The starting design was a helical minibinder of 77 residues, set against a bacterial protein disulfide reductase of the TlpA family. It rested mainly on its fourth helix, with support from the second and third. Every change in binding described here was estimated by computer from predicted structures, and nothing was measured.

Target sequence: MGVLFLWMVMAFAAPEMIPTEDVDLVGRTAPPIQAQMMEGGDFSLESLRGSPVVLAFWASWCGPCRNELPALSELAKKRPEVKFFAVNVDREIPPAQRFLDQVKSELPVVWDQQSIALGSFQVLSMPTLFLIDKRGTVKFLKVGYGTASGLTDLEKALDELK

Starting binder sequence: NKVREKFWEIVEKNKGKKDIREDYKELLKLVKKEKDKKEILKMLKEFEDEVSKKYPNRGYIAMPLIFKLERYIKKQQ

The binder's Met63, Pro64 and Phe67 gathered around the target's Trp61, while its Ile20, Arg21 and Tyr24 leaned on the target's Leu124. Salt bridges joined binder Glu48 and Glu70 to target Arg91, and binder Lys68 to target Asp22.

The first step changed the binder's Glu48 to Trp and Tyr60 to Leu. Glu48, in the third helix, had paired with target Arg91, and Tyr60, in the fourth, had shared a backbone hydrogen bond with target Met126. The variant was predicted to bind far more weakly and had no reliable placement. Losing the acid beside Arg91 may have contributed.

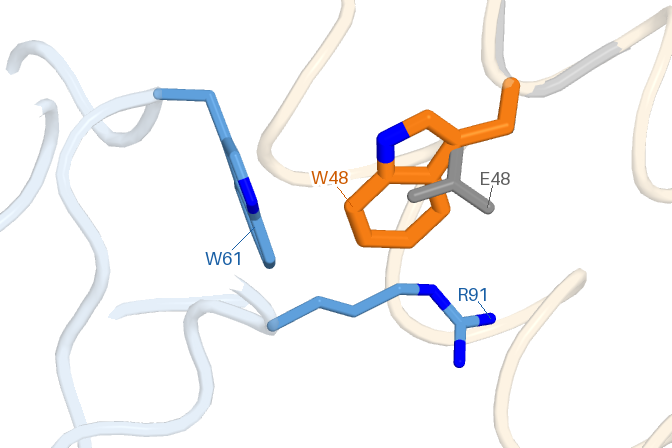
Glu48 to Trp, overlaid on the earlier pose near target Trp61 and Arg91, with the old side chain gray, the new one orange and target residues blue. Throughout, dashed lines are the polar contacts of just the one model drawn; a bond that most other predictions lack is treated as absent in the text.

The second step edited the fourth helix: Tyr60 to Asp, Ile61 to Leu and Ile66 to Arg. The isoleucines had only grazed target Leu124 and Arg91, respectively. This combination was predicted to be very harmful, leaving the pose uncertain. Arg66 may have been repelled by the target's Arg91.

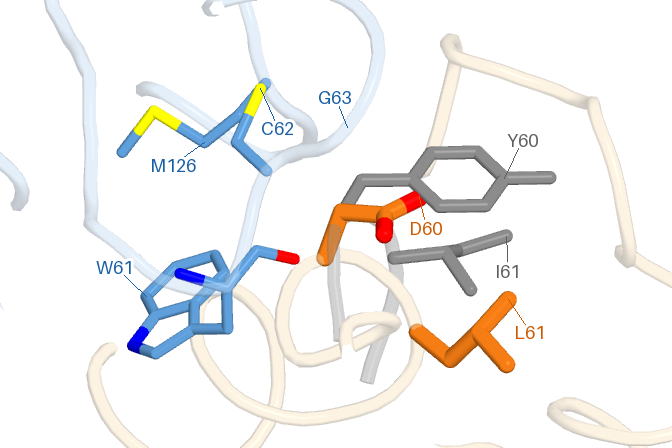
Tyr60 to Asp and Ile61 to Leu, overlaid on the earlier pose near target Trp61, Cys62, Gly63 and Met126.

Next came Tyr60 to Ser, Pro64 to Ile and Lys68 to Pro. The binder's Pro64 had nestled against target Trp61, Leu124 and Ser125, and Lys68 had reached Asp22 and Leu124. The variant underperformed in silico, with no dependable pose. Proline at 68 removed a positive charge and probably distorted the helix.

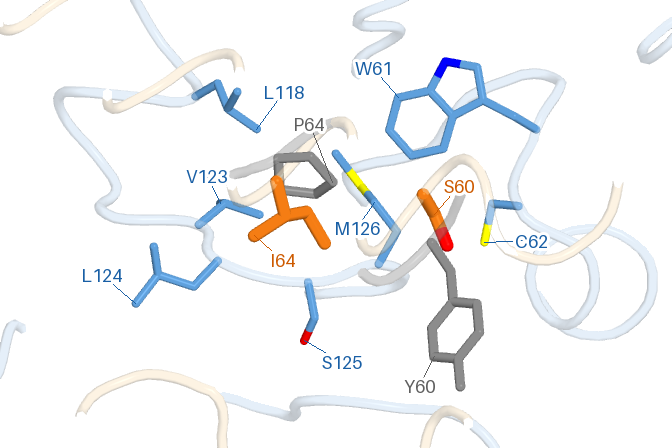
Pro64 to Ile and Tyr60 to Ser, overlaid on the earlier pose near target Trp61, Leu124 and Met126.

The fourth step paired Tyr24 to Met with Tyr60 to Phe, altering the second helix's contact with target Leu124 and the residue bonded to Met126. By the model, binding became less likely, and the pose was unresolved. Since phenylalanine keeps tyrosine's ring and backbone, the lost ring at 24 was a plausible, though unisolated, cause.

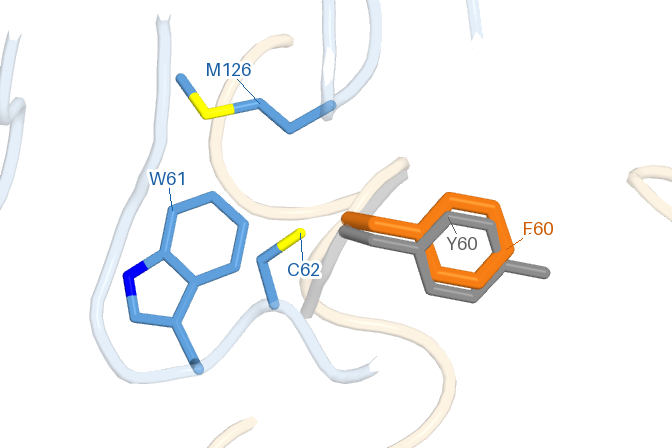
Tyr60 to Phe beside target Trp61, Cys62 and Met126.

The fifth step made Ile20 to Trp, at a loop position touching target Leu124, and Ile66 to Val, at the fringe of Arg91. The pair was predicted to be harmful and gave no settled complex. Tryptophan may have fitted poorly in isoleucine's place.

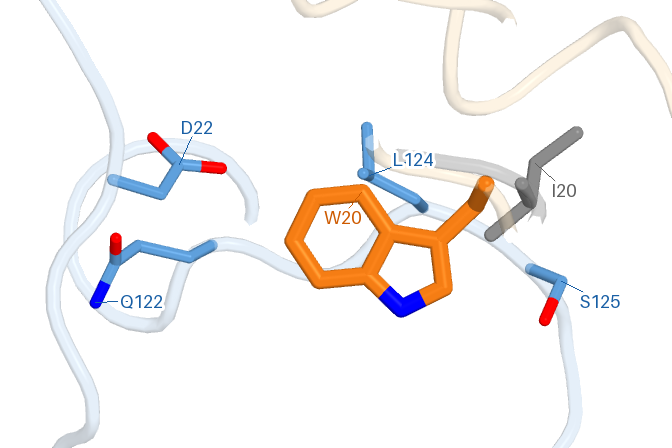
Ile20 to Trp, overlaid on the earlier pose near target Asp22, Gln122 and Leu124.

Lys25 to Leu, Pro64 to Glu and Phe67 to Asp followed. Lys25 had no lasting contact, but Phe67 had lain against target Trp61, Val89, Arg91 and Leu118, next to the binder's Pro64. The design underperformed badly in silico and could not be placed with confidence. Burying acids against this largely hydrophobic patch was probably costly.

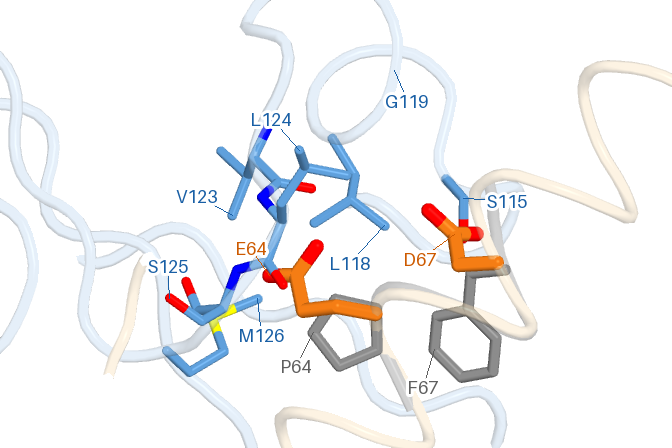
Pro64 to Glu and Phe67 to Asp, overlaid on the earlier pose near target Leu118, Leu124 and Met126.

The seventh step combined Glu48 to His, at the salt bridge with target Arg91, and Gly59 to Thr, where the fourth helix brushed target Trp61. The model made binding much less likely and offered no trustworthy pose. Histidine could not supply the negative charge, and threonine may have crowded a close approach.

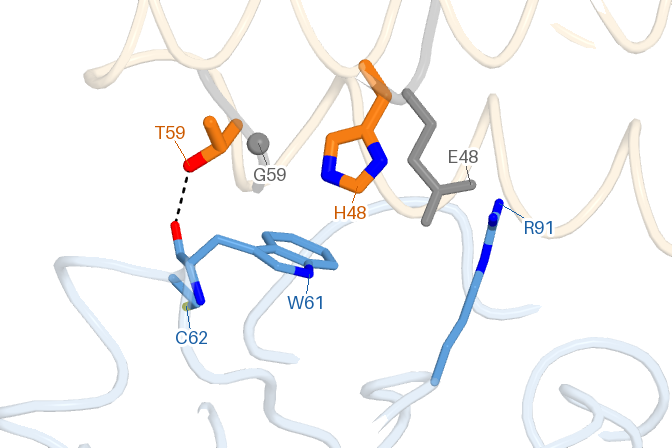
Glu48 to His and Gly59 to Thr beside target Trp61, Cys62 and Arg91.

In the eighth step, Ile20 to Tyr and Pro64 to Phe put aromatic rings at two positions that had touched target Leu124. Predicted binding was far weaker, and the arrangement was uncertain. The rings may have needed more room than this surface allowed.

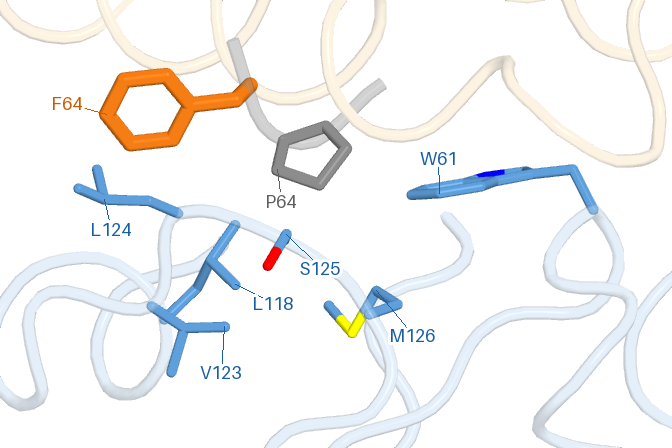
Pro64 to Phe beside target Trp61, Leu118, Leu124 and Met126.

The ninth step made Ile20 to Leu, Met63 to Leu and Pro64 to Tyr. Met63 had rested on target Trp61, and the others on Leu124. These edits were predicted to be very harmful, with no clear pose. The leucines were conservative replacements, so suspicion fell on the ring at 64.

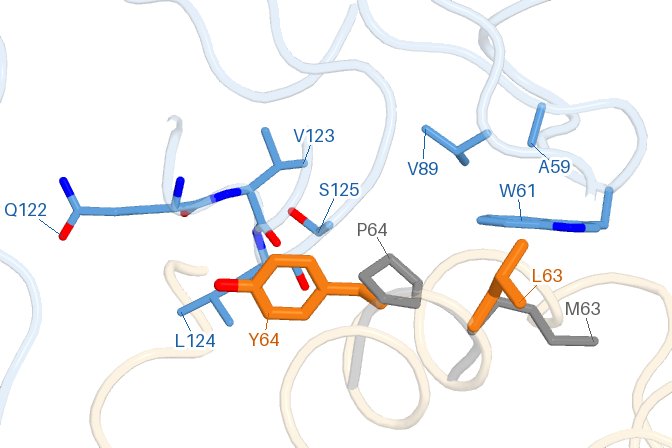
Pro64 to Tyr and Met63 to Leu, overlaid on the earlier pose near target Trp61, Val89 and Leu124.

The tenth step brought Tyr24 to Trp, Glu48 to Tyr and Pro64 to Glu, altering contacts with target Leu124, Arg91 and Trp61. It underperformed severely in silico, without a credible pose. It had both removed Arg91's acidic partner at 48 and put charge in the hydrophobic center, and either could have been responsible.

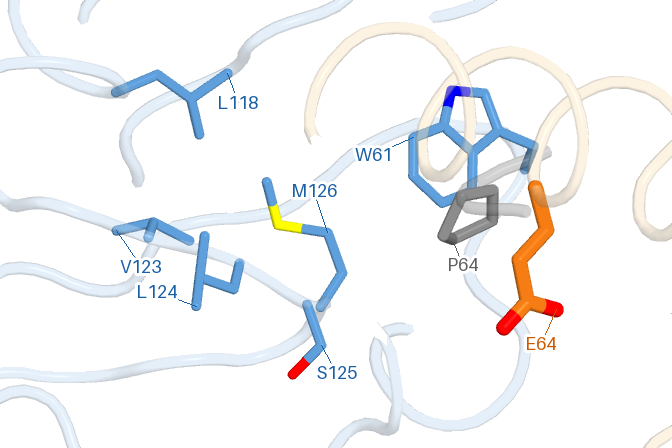
Pro64 to Glu beside target Trp61, Leu118, Leu124 and Met126.

The eleventh step joined Asn57 to Asp, in a loop with no persistent target contact, to Pro64 to Ile, between target Trp61 and Leu124. The variant was less likely to bind, by the model, and its placement was doubtful. The contacts offered no explanation.

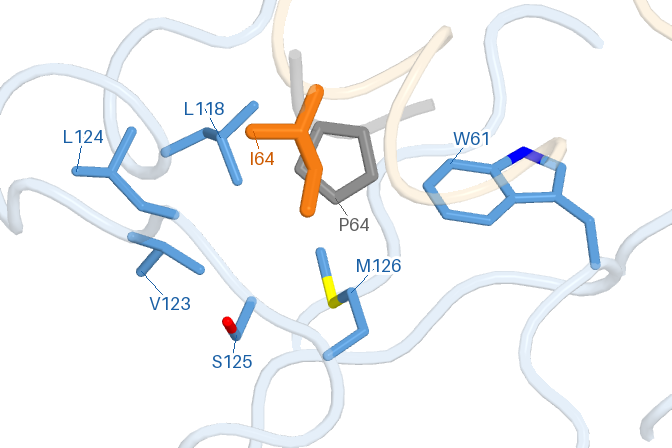
Pro64 to Ile beside target Trp61, Leu118, Leu124 and Met126.

Then came Pro64 to Trp and Lys68 to Asn, a helical turn apart, where both old residues had touched target Leu124. The design was predicted to bind much more weakly and lacked a firm pose. Tryptophan was probably too bulky, and the short, neutral asparagine could not form the salt bridge to target Asp22.

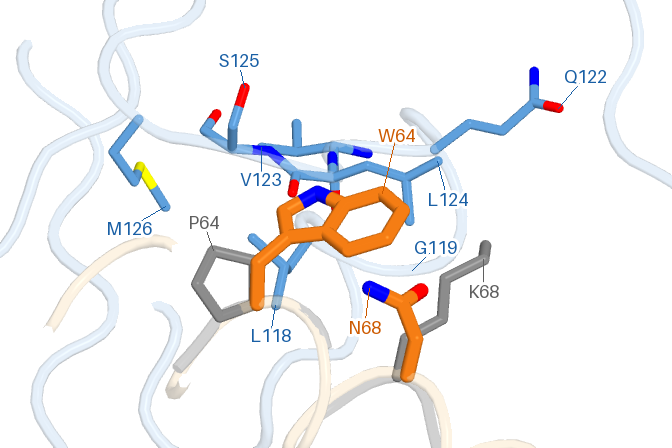
Pro64 to Trp and Lys68 to Asn, overlaid on the earlier pose near target Leu118, Gln122 and Leu124.

The thirteenth step made Lys25 to Tyr and Pro56 to Met. The lysine had no regular partner, and the loop proline had just skimmed target Trp61. The pair was predicted to be harmless but gave no clear gain, so it was not kept. Tyr25 lay against target Asp22 and Met56 against Trp61, peripheral contacts that apparently added little.

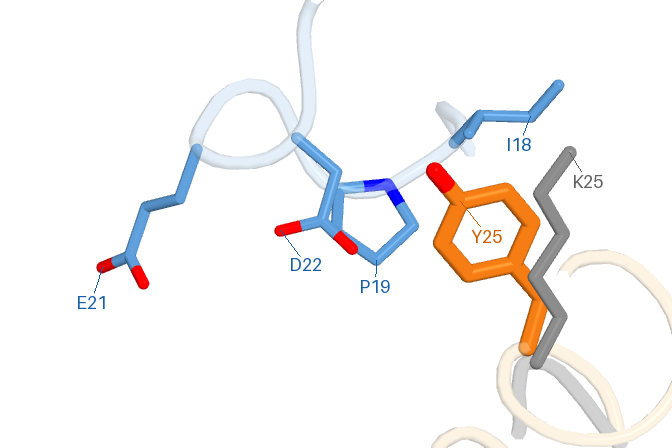
Lys25 to Tyr beside target Ile18, Pro19, Glu21 and Asp22.

The fourteenth step changed the binder's Gly59 to Trp and Ile61 to Trp, where contact with target Trp61 and Leu124, respectively, had been faint. By the model, the variant was far less likely to bind, and no convincing pose emerged. Such large rings may have obstructed the helix's approach.

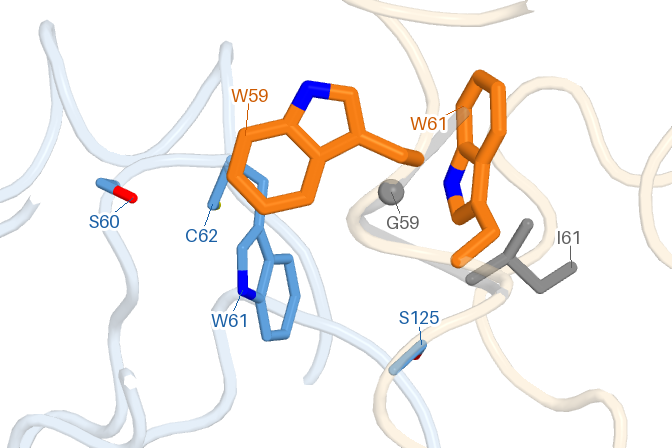
Gly59 to Trp and Ile61 to Trp, overlaid on the earlier pose near target Ser60, Trp61, Cys62 and Ser125.

The fifteenth step made Tyr60 to Glu and Lys68 to Arg. The old residues had held the backbone bond to target Met126 and the contacts with Asp22 and Leu124. The variant outperformed the starting design by a wide margin in silico and became the best design so far. Glu60 kept the Met126 bond, touched the target's Pro64 and hydrogen-bonded to the backbone of its Gly63. Arg68 kept lysine's contacts, added packing against target Leu118 and Gln122, and hydrogen-bonded to the Gln122 backbone.

Both side chains were long and polar, which probably let them reach exposed backbone groups. Glutamate may have spanned a gap that aspartate and serine could not, while arginine offered more hydrogen-bond donors than lysine with the same charge. Neither edit was tested alone, so the credit remained shared.

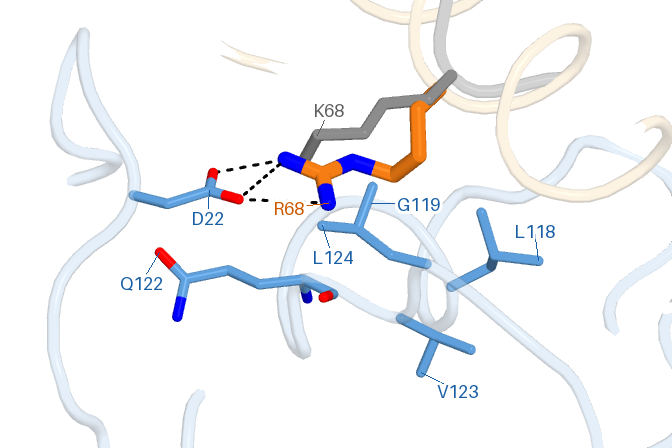
Lys68 to Arg beside target Asp22, Leu118, Gln122 and Leu124.

With Glu60 and Arg68 carried forward, the sixteenth step made Pro64 to Ile, Phe67 to Leu and Arg71 to Glu. In the best design so far, the proline had touched target Trp61, Leu124 and Ser125, the phenylalanine Trp61, Arg91 and Leu118, and the arginine Ile116. The new design was predicted to bind more tightly, and all three edits were kept. Ile64 now met target Trp61, Leu118, Leu124 and Met126, Leu67 met Val89, Arg91 and Leu118, and Glu71 rested on Ser115.

The second helix also engaged further: Arg21 bonded to the backbone of target Gln122, Tyr24 touched Glu21, and Lys25 paired with Asp22. In exchange, Glu60 lost its contacts with target Pro64 and Met126, and Glu48 no longer packed against Arg91, though their salt bridge remained. Ile64 had appeared in two poorer variants, so its value probably depended on its neighbors. The smaller Leu67 may have made room for it, or Glu60 and Arg68 may have steadied the pose.

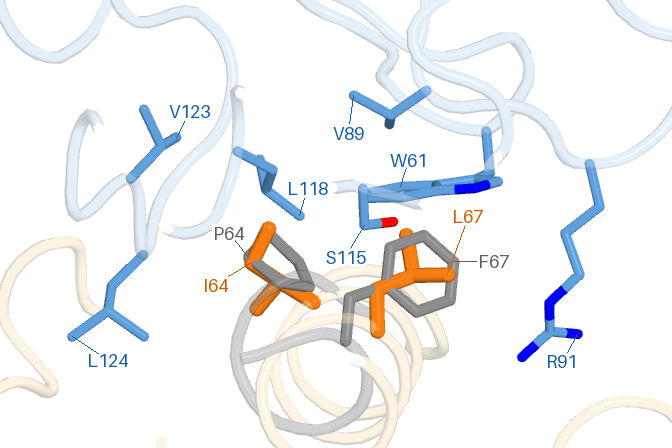
Pro64 to Ile and Phe67 to Leu beside target Trp61, Val89, Arg91, Leu118 and Leu124.

This design, carrying Glu60, Ile64, Leu67, Arg68 and Glu71, was the best overall. It had a confidently modelled interface and was predicted to bind far more tightly than the starting design.

Final binder sequence: NKVREKFWEIVEKNKGKKDIREDYKELLKLVKKEKDKKEILKMLKEFEDEVSKKYPNRGEIAMILILRLEEYIKKQQ

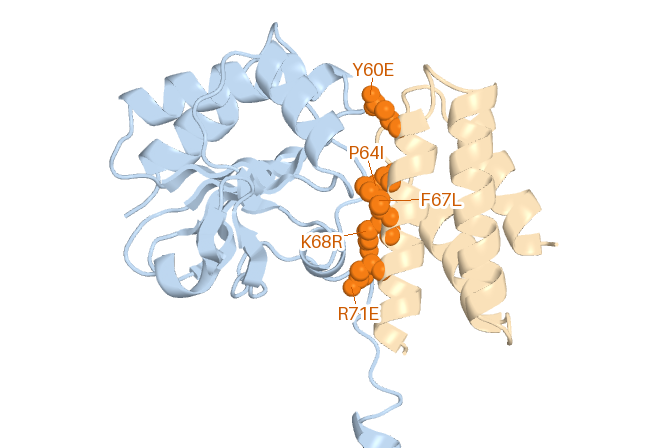
The whole final complex, with the target pale blue, the binder pale orange and the side chains that differ from the start as orange spheres.

For this target, the predictions favored a hydrophobic center of moderate bulk, with binder Met63, Ile64 and Leu67 covering the patch formed by target Trp61, Val89, Leu118, Leu124 and Met126, and binder Tyr24 flanking Leu124. Around it they favored long charged side chains. Binder Glu48 and Glu70 paired with target Arg91, and Glu60 reached the backbone of target Gly63. Binder Arg21, Lys25 and Arg68 faced the target's acidic Glu21 and Asp22, with Arg68 finally pairing with Glu21 and bonding to the Val123 backbone. The predictions disfavored aromatic rings at binder position 64, acids at 64 or 67, loss of charge at 48 or 68, and added bulk at 20 or 59, although each was seen only alongside other edits.